# Designing a minibinder against spermidine acetyltransferase

Target, spermidine acetyltransferase: MIRLEAITKDNFQECIYLDIEEDQKKFVAANIYSIAGAYVALTNKDFIPMIYAIYYKDIMVGFIAMSYELENGAYYYDVYRFMIDKRYQNKGYGKEALQKALEIIRTYPHGKASVVKVIYTKDNLKAKKIYESIGFKDTGSVNSDGEIIAQLHL

Starting binder: SDEEEEIIEALEELIDDVSEKSISEEEVAKKAKKLLELAEEYLGDEDFKDKKSARAAKLAIKAQQ

A model of the two together, with the target as the first chain:
Amino acid sequence: MIRLEAITKDNFQECIYLDIEEDQKKFVAANIYSIAGAYVALTNKDFIPMIYAIYYKDIMVGFIAMSYELENGAYYYDVYRFMIDKRYQNKGYGKEALQKALEIIRTYPHGKASVVKVIYTKDNLKAKKIYESIGFKDTGSVNSDGEIIAQLHL
Amino acid sequence: SDEEEEIIEALEELIDDVSEKSISEEEVAKKAKKLLELAEEYLGDEDFKDKKSARAAKLAIKAQQ
């Protein structure tokens, strides 16, 4: 069973070292950056972060970063970083983790919103399939880097 | 690695300080900004930065003006 646990001083280092291979210094940097960025956002009130380690039993298998934000007069939740360690991919853990994330979001921990948004690159067919299987639909929009924006109505 | 260890230690301290509410919001902001500056120096590349964290960092830099 998948569990989401808040990032703490006791688990953040393990999270940083997910996906460690020879060319994976880039992955380490991304998780460090996303964890640090959540604390910056708290201080300047840019968005309200919700960052979690993903566990299967007692094994950390991934990381998910979500937020609550006001944009163009409407609040929304989103998932702005989501990864499963390469060793644990293709086991259904990503789908289950996202379902757990939606359970949290549907409690509206920071306030009401109509949608949850996700982003993914055009060539990330695994993410696309997972998001579609849960009910996300492409909005027809992309962000400034050309990533596809999809949403799910709450 | 010495840079990585410095970033990890700074992040651990920040997580501790925030969770215990042991420092002011202004001190949290200062530490968080310093931490991201260190991380950006170490990374040197935009490819791994998620867009929300990058926006927050940019806003924090502008606040110095």

All structures here are computer models, and every binding outcome is predicted from them rather than measured.

## 1. A57V

Ala57, in the binder's third helix, only grazes the target's Tyr33 and Val40. Does A57V retain less predicted affinity than the starting design?

No, it retains about the same, and the starting design remains the working design. Valine grazes the same residues, so its extra carbons seem to find nothing more to grip.

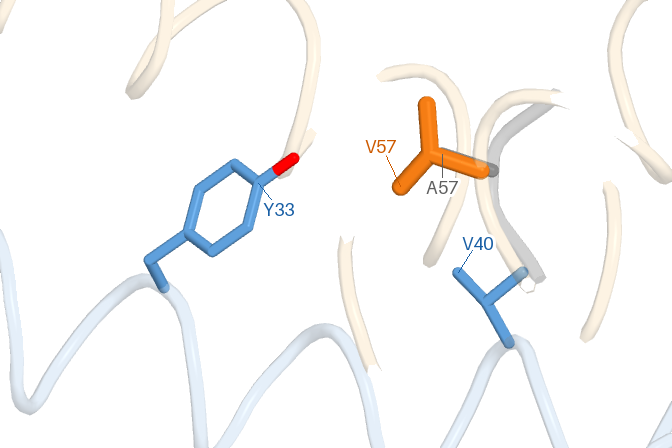
A57V beside the target's Tyr33 and Val40, with the old side chain gray, the new one orange and target residues blue. Dashes in these pictures mark polar contacts in a single prediction; a bond that most other predictions lack is treated as absent in the text.

## 2. E4D/E40N

The binder's Glu4 (first helix) and Glu40 (second helix) rest against and hydrogen-bond to the target's Tyr17 and Tyr33, respectively. What does E4D/E40N do to predicted binding?

Very little, and the working design stays. Both shorter side chains lose their tyrosine: Asp4 skims the target's Lys25 and Val28, and Asn40 has no lasting partner. These hydrogen bonds may be worth little because water can replace them.

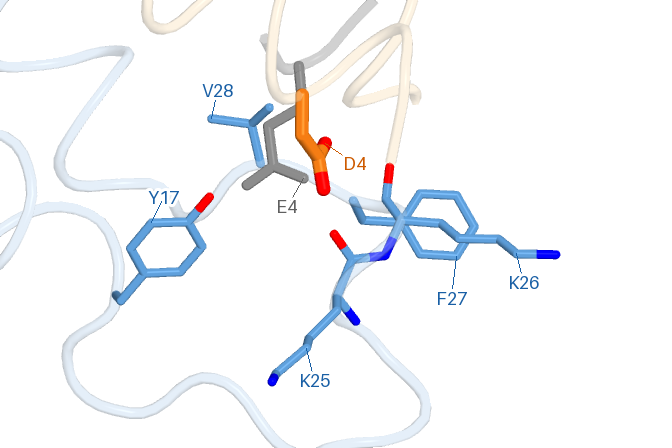
E4D with the target's Tyr17, Lys25, Lys26, Phe27 and Val28.

## 3. S19E/K33V/A39T

Ser19, in the binder's first helix, has no regular partner. In the second helix, Lys33 brushes the target's Val40, and Ala39 its Ile32 and Tyr33. Would S19E/K33V/A39T be expected to bind less well than the working design?

No, it is predicted to bind better and becomes the working design. Glu19 reaches the target's Thr8–Lys9 loop and hydrogen-bonds to the Lys9 backbone, Thr39 settles against the target's Tyr33, and Val33 remains peripheral. Either new contact could help, but the mutations share the credit.

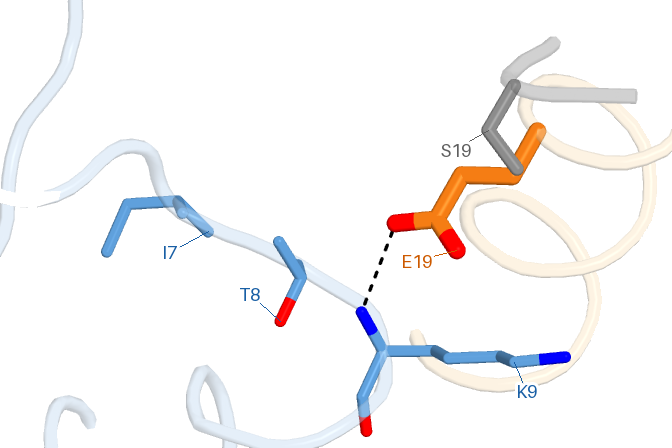
S19E beside the target's Ile7, Thr8 and Lys9.

## 4. A56V

Ala56, in the binder's third helix, lies against the target's Val40 and Ala41, with a backbone hydrogen bond to its Asn44. Does predicted binding rise after A56V?

No, it falls, and alanine stays. Valine meets the target's Gly37, Val40, Asp46 and Phe47 but loses the hydrogen bond, and binder Leu59 leaves the target's Asp46. Branching so near the backbone may crowd this spot.

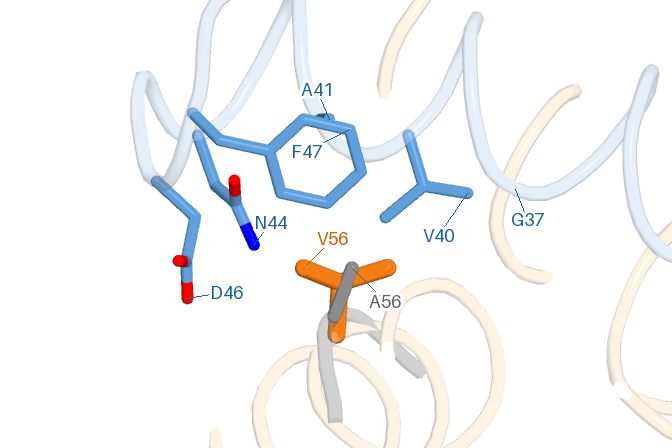
A56V among the target's Gly37, Val40, Ala41, Asn44, Asp46 and Phe47.

## 5. E19S/S53A

The binder's Glu19 holds the target's Thr8–Lys9 loop, while Ser53, in the third helix, touches the target's Tyr33. Is E19S/S53A bad news for predicted binding?

Yes, it is, and the mutant is dropped. Ala53 keeps its contact, but Ser19 lets go of the loop, and binder Glu20 loses its salt bridge to the target's Lys9. This suggests that Glu19 matters, though S53A may contribute.

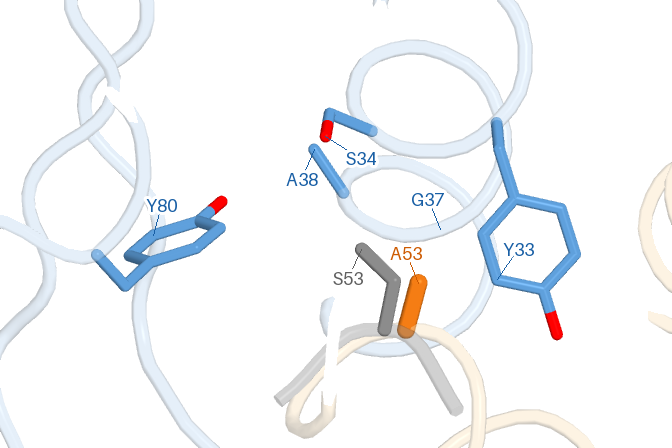
S53A with the target's Tyr33, Ser34, Gly37, Ala38 and Tyr80.

## 6. L11A/A29W/D47E

The binder's Leu11 (first helix) nestles against the target's Phe12 and Ile35. Its Ala29 (second helix) touches target Thr43, and its loop residue Asp47 forms a salt bridge with target Lys26. Does L11A/A29W/D47E retain less predicted affinity than the working design?

Yes, it retains less and is set aside. Ala11 touches the target's Phe12 and Ile32, Trp29 its Thr43 and Asn44, and Glu47 loses the salt bridge. Reduced hydrophobic burial at position 11 is one possible cause among several.

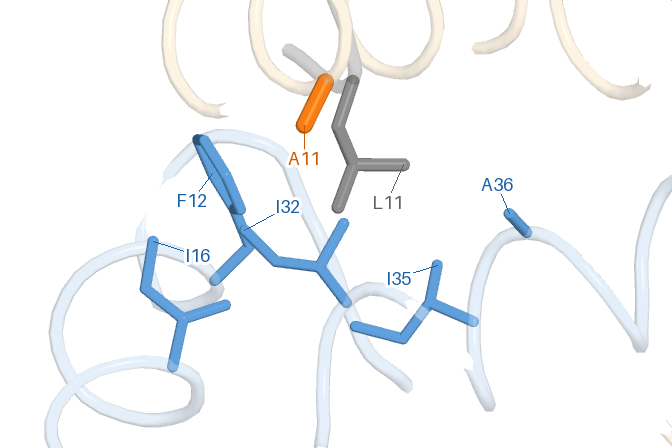
L11A facing the target's Phe12, Ile16, Ile32, Ile35 and Ala36.

## 7. A56W

The binder's Ala56 still touches the target's Val40 and Ala41 and bonds through its backbone to Asn44. What consequence does A56W have for modelled binding?

It becomes stronger, and Trp56 joins the working design. The indole spans the target's helical Gly37 and Ala41 and its strand residues Phe47, Pro49, Ser67 and Tyr80. A long, flat ring apparently fills a largely hydrophobic pocket whose depth valine cannot reach.

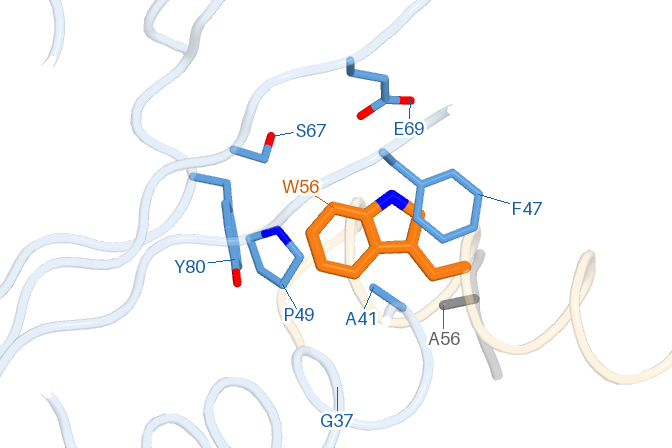
A56W among the target's Gly37, Ala41, Phe47, Pro49, Ser67, Glu69 and Tyr80.

## 8. V28A/A29S

In the binder's second helix, Val28 now leans on the target's Tyr39, and Ala29 lightly brushes its Tyr39, Val40 and Thr43. Would V28A/A29S be expected to bind less well?

No, it is predicted to bind far better, and both mutations are carried forward. Ala28 only skims the target, while Ser29 hydrogen-bonds to the backbone of target Val40, and binder Glu25 gains contact with target Leu42. Less bulk and a well-placed hydroxyl may seat the helix better, though their effects cannot be separated.

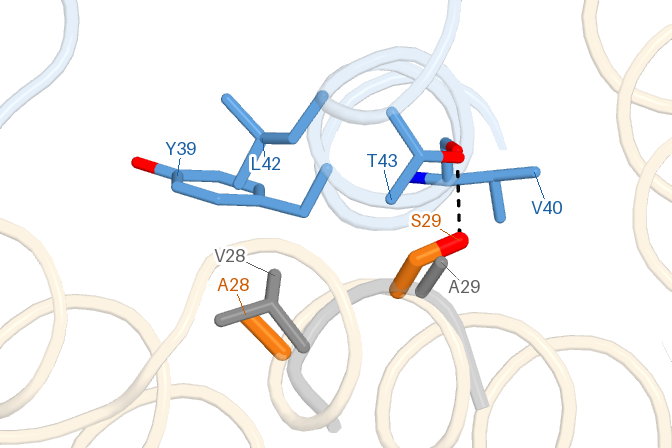
V28A and A29S beside the target's Tyr39, Val40, Leu42 and Thr43.

## 9. L14W/E19W/D50K

In the binder's first helix, Leu14 touches the target's Tyr39 and Glu19 holds its Thr8–Lys9 loop. Binder loop residue Asp50 hydrogen-bonds to target Ser34 and touches Tyr80. Does predicted binding rise after L14W/E19W/D50K?

No, it falls sharply, and the mutant is discarded. The model cannot place this binder reliably, so its contacts are unknown. The bulky rings or the charge reversal could be responsible.

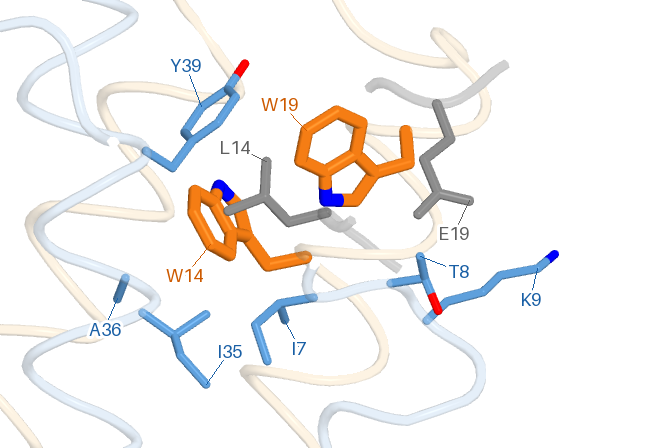
L14W and E19W with the target's Ile7, Thr8, Lys9, Ile35, Ala36 and Tyr39.

## 10. L36A

Leu36, in the binder's second helix, covers the target's Tyr33, Ala36, Gly37 and Val40. Is L36A bad news for predicted binding?

It is neither good nor bad, and leucine stays. Alanine keeps only target Val40, and binder Ser29 loses its hydrogen bond. However, binder Leu11, Leu14 and Leu35 gain contacts with the target's Tyr39, Leu42 and Ala36, respectively, which may compensate.

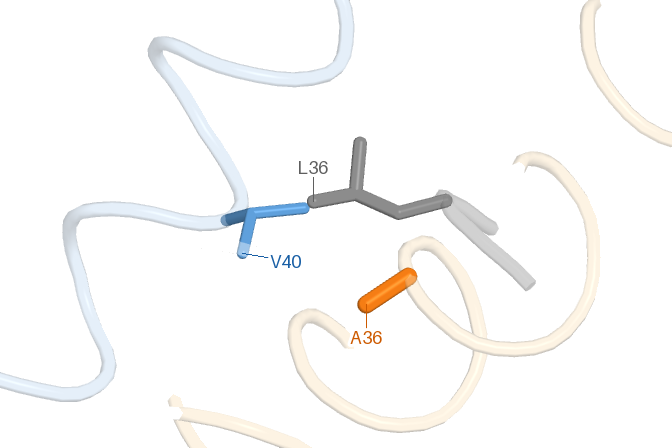
L36A near the target's Val40, with the old binder overlaid on the new pose.

## 11. K49G

Lys49, in the loop before the binder's third helix, lies along the target's Tyr33. Does K49G retain less predicted affinity than the working design?

Yes, far less, so lysine stays. Glycine loses the tyrosine, and neighboring binder Asp50 releases the target's Ser34 and Tyr80. Glycine's flexibility probably loosens the loop as well as removing a contact.

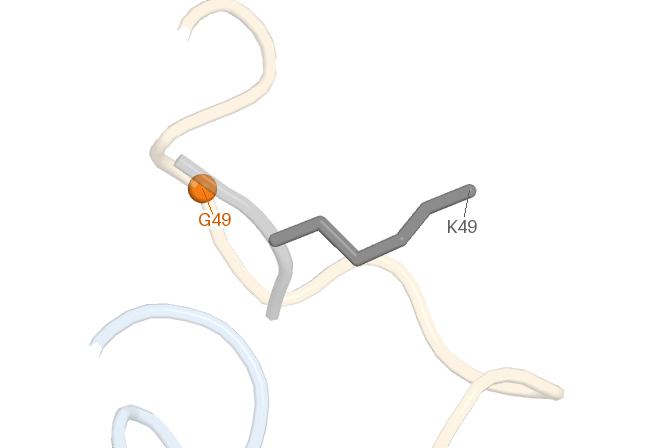
K49G, with the old binder overlaid on the new pose and no target residue near enough to draw.

## 12. I8T

Ile8, in the binder's first helix, fits among the target's Phe12, Gln13, Ile16, Tyr17 and Ile32. What consequence does I8T have for modelled binding?

It becomes weaker, and isoleucine is kept. Threonine retains the target's Phe12, Gln13 and Ile16 but loses Tyr17 and Ile32. A smaller, polar side chain likely fits this mostly nonpolar hollow less well.

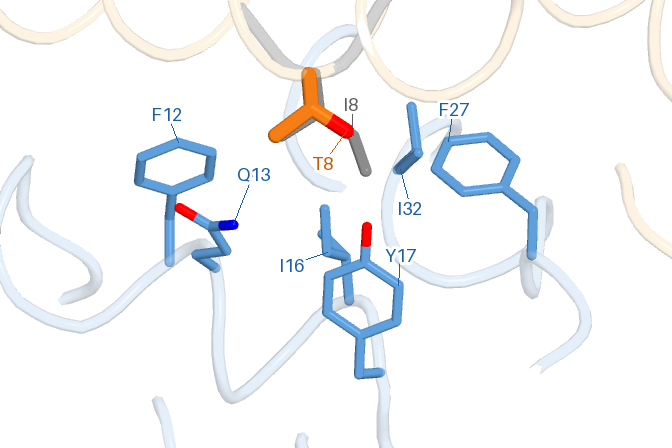
I8T with the target's Phe12, Gln13, Ile16, Tyr17, Phe27 and Ile32.

## 13. E46T

Glu46, in the loop before the binder's third helix, has no lasting hold on the target. Would E46T be expected to bind less well?

Yes, much less well, and it is dropped. Threonine finds no partner either, so direct contacts do not explain the result. The effect may be indirect, since binder Phe48 leaves the target's Tyr33, and Trp56 slips off its Gly37 and Ala41.

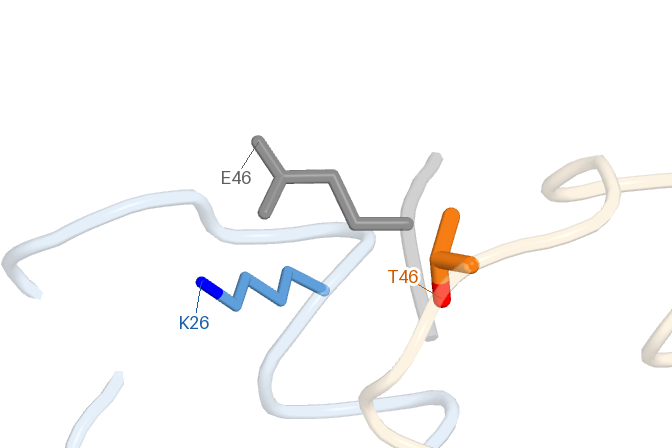
E46T near the target's Lys26.

## 14. I8M

The binder's Ile8 again starts against the target's Phe12, Gln13, Ile16, Tyr17 and Ile32. Does predicted binding rise after I8M?

No, it drops steeply, and the working design stands. Methionine loses target Phe12, and the distant binder Phe48 leaves the target's Ala29 and Tyr33. Taken with I8T, this suggests that the site needs isoleucine's shape as well as its hydrophobicity.

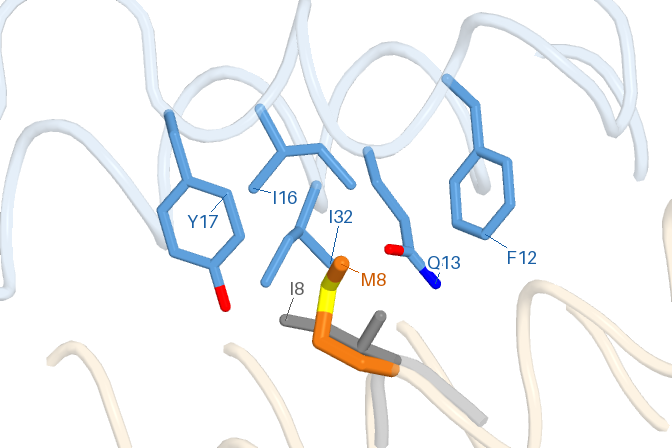
I8M among the target's Phe12, Gln13, Ile16, Tyr17 and Ile32.

## 15. E25V

Glu25, in the binder's second helix, rests on the target's Leu42. Is E25V bad news for predicted binding?

Yes, it is, so glutamate stays. Valine touches both Leu42 and Thr43 of the target, and the contacts offer no clear explanation. Its poorer helix-forming tendency may play a part.

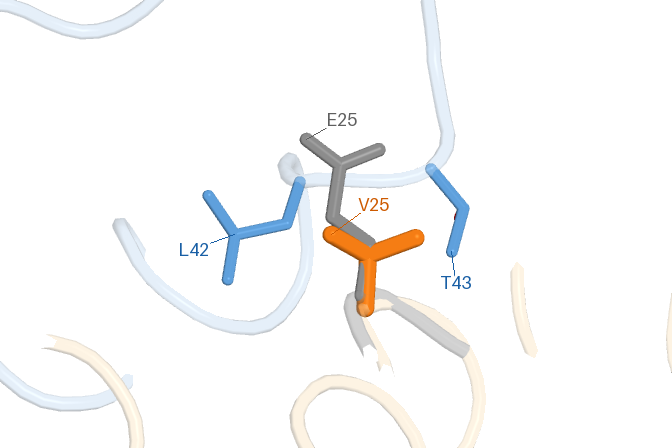
E25V beside the target's Leu42 and Thr43.

## 16. A32G/F48N/K58R

The binder's Ala32 (second helix) sits against the target's Tyr39 and Val40, and its loop residue Phe48 covers target Ala29, Ala30 and Tyr33. Lys58 (third helix) has no regular partner. Does A32G/F48N/K58R retain less predicted affinity?

Yes, it retains less and is not kept. Gly32 and Asn48 only graze the target, and Arg58 remains unengaged. Lost nonpolar contact at either of the first two positions is a plausible cause.

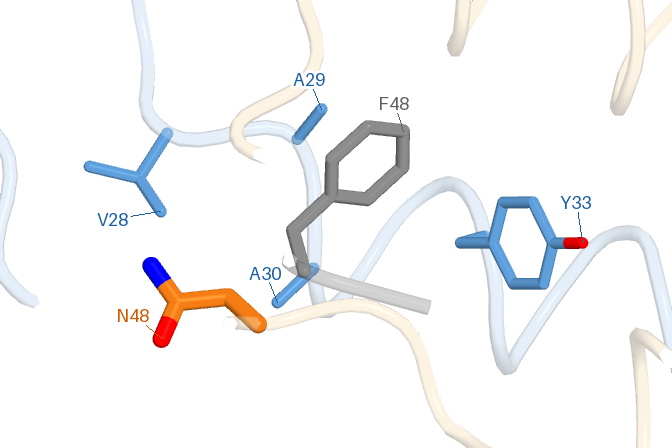
F48N with the target's Val28, Ala29, Ala30 and Tyr33.

## 17. A28S

Ala28, in the binder's second helix, just skims the target's Tyr39 and Leu42. What consequence does A28S have for modelled binding?

It becomes much weaker, and alanine stays. Serine touches the target's Thr43 with no hydrogen bond apparent. An unpaired hydroxyl may be costly here, though the contacts hardly account for so large a drop.

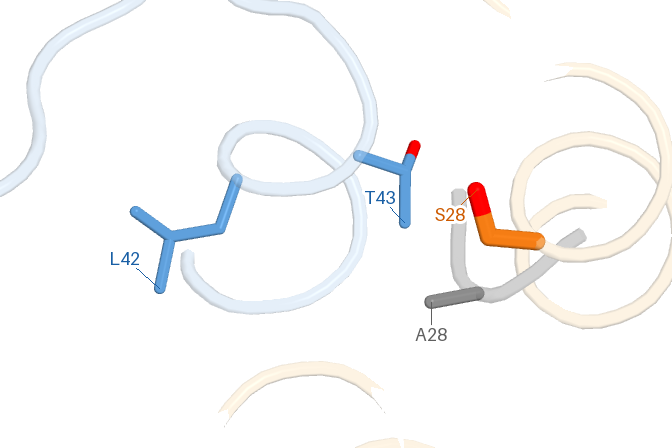
A28S beside the target's Leu42 and Thr43.

## 18. I8T/A60F

The binder's Ile8 fills the hollow by the target's Phe12, while Ala60, in the third helix, brushes target Val40. Would I8T/A60F be expected to bind less well?

Yes, far less well, and it is discarded. Thr8 again loses the target's Tyr17 and Ile32. Phe60 meets target Val40, but binder Lys51 loses its salt bridge to target Asp145. The drop exceeds that of I8T alone, so the added ring may disturb the fit.

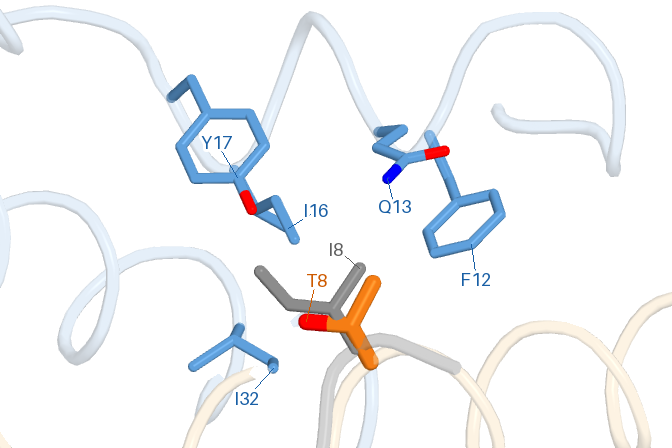
I8T facing the target's Phe12, Gln13, Ile16, Tyr17 and Ile32.

## 19. I8T/L36A

The binder's Ile8 occupies that same hollow, and its Leu36 covers the target's helix from Tyr33 to Val40. Does predicted binding rise after I8T/L36A?

No, it falls a long way, and neither mutation is kept. Thr8 holds only the target's Phe12 and Gln13, and binder Ala36 only its Val40. Trimming Leu36 is tolerated alone, but seems costly once position 8 is weakened too.

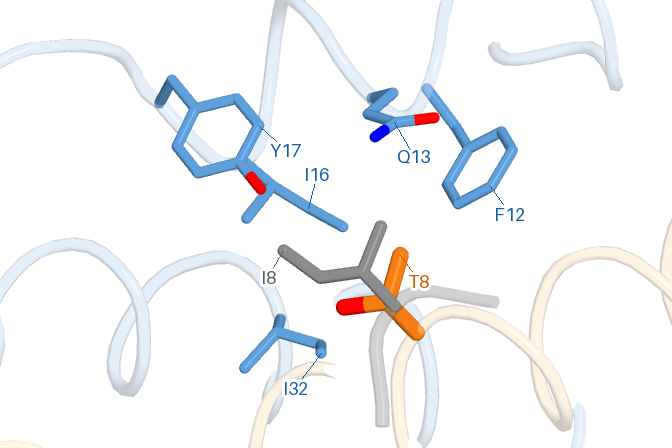
I8T with the target's Phe12, Gln13, Ile16, Tyr17 and Ile32.

## The best design

The overall best is mutant 8, which carries S19E/V28A/A29S/K33V/A39T/A56W. It has a confidently modelled interface and is predicted to bind far better than the starting design.

Final sequence: SDEEEEIIEALEELIDDVEEKSISEEEASKKAVKLLELTEEYLGDEDFKDKKSARWAKLAIKAQQ

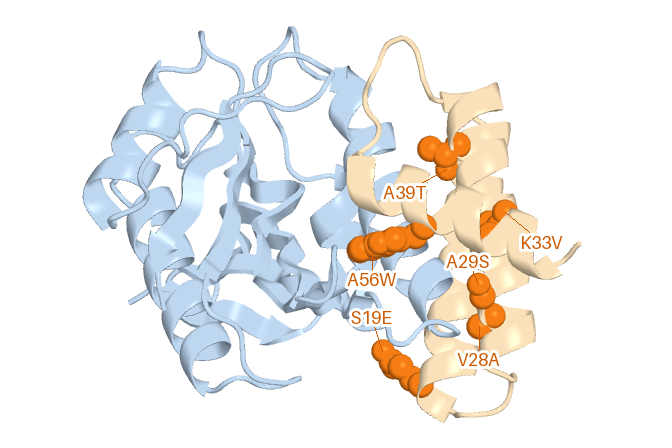
The final complex, with the target pale blue, the binder pale orange and side chains that differ from the start as orange spheres.

## What this target wants

The predictions favor two hydrophobic anchors on the binder: isoleucine at position 8, against the target's Phe12, Ile16, Tyr17 and Ile32, and tryptophan at 56, in the pocket by its Phe47, Pro49 and Tyr80. Binder Leu11, Ala32, Leu36 and Phe48 appear to supply supporting nonpolar contact.

They also favor a small, nonpolar alanine at binder position 28, with Ser29 bonding to the backbone of target Val40 and Glu19 to that of target Lys9, although neither bond is tested in isolation. The binder's Glu25 and its loop residues Glu46 and Lys49 are best kept.

The models argue against threonine or methionine at binder position 8, valine at 25 or 56, serine at 28, threonine at 46 and glycine at 49, and against trimming positions 8 and 36 together.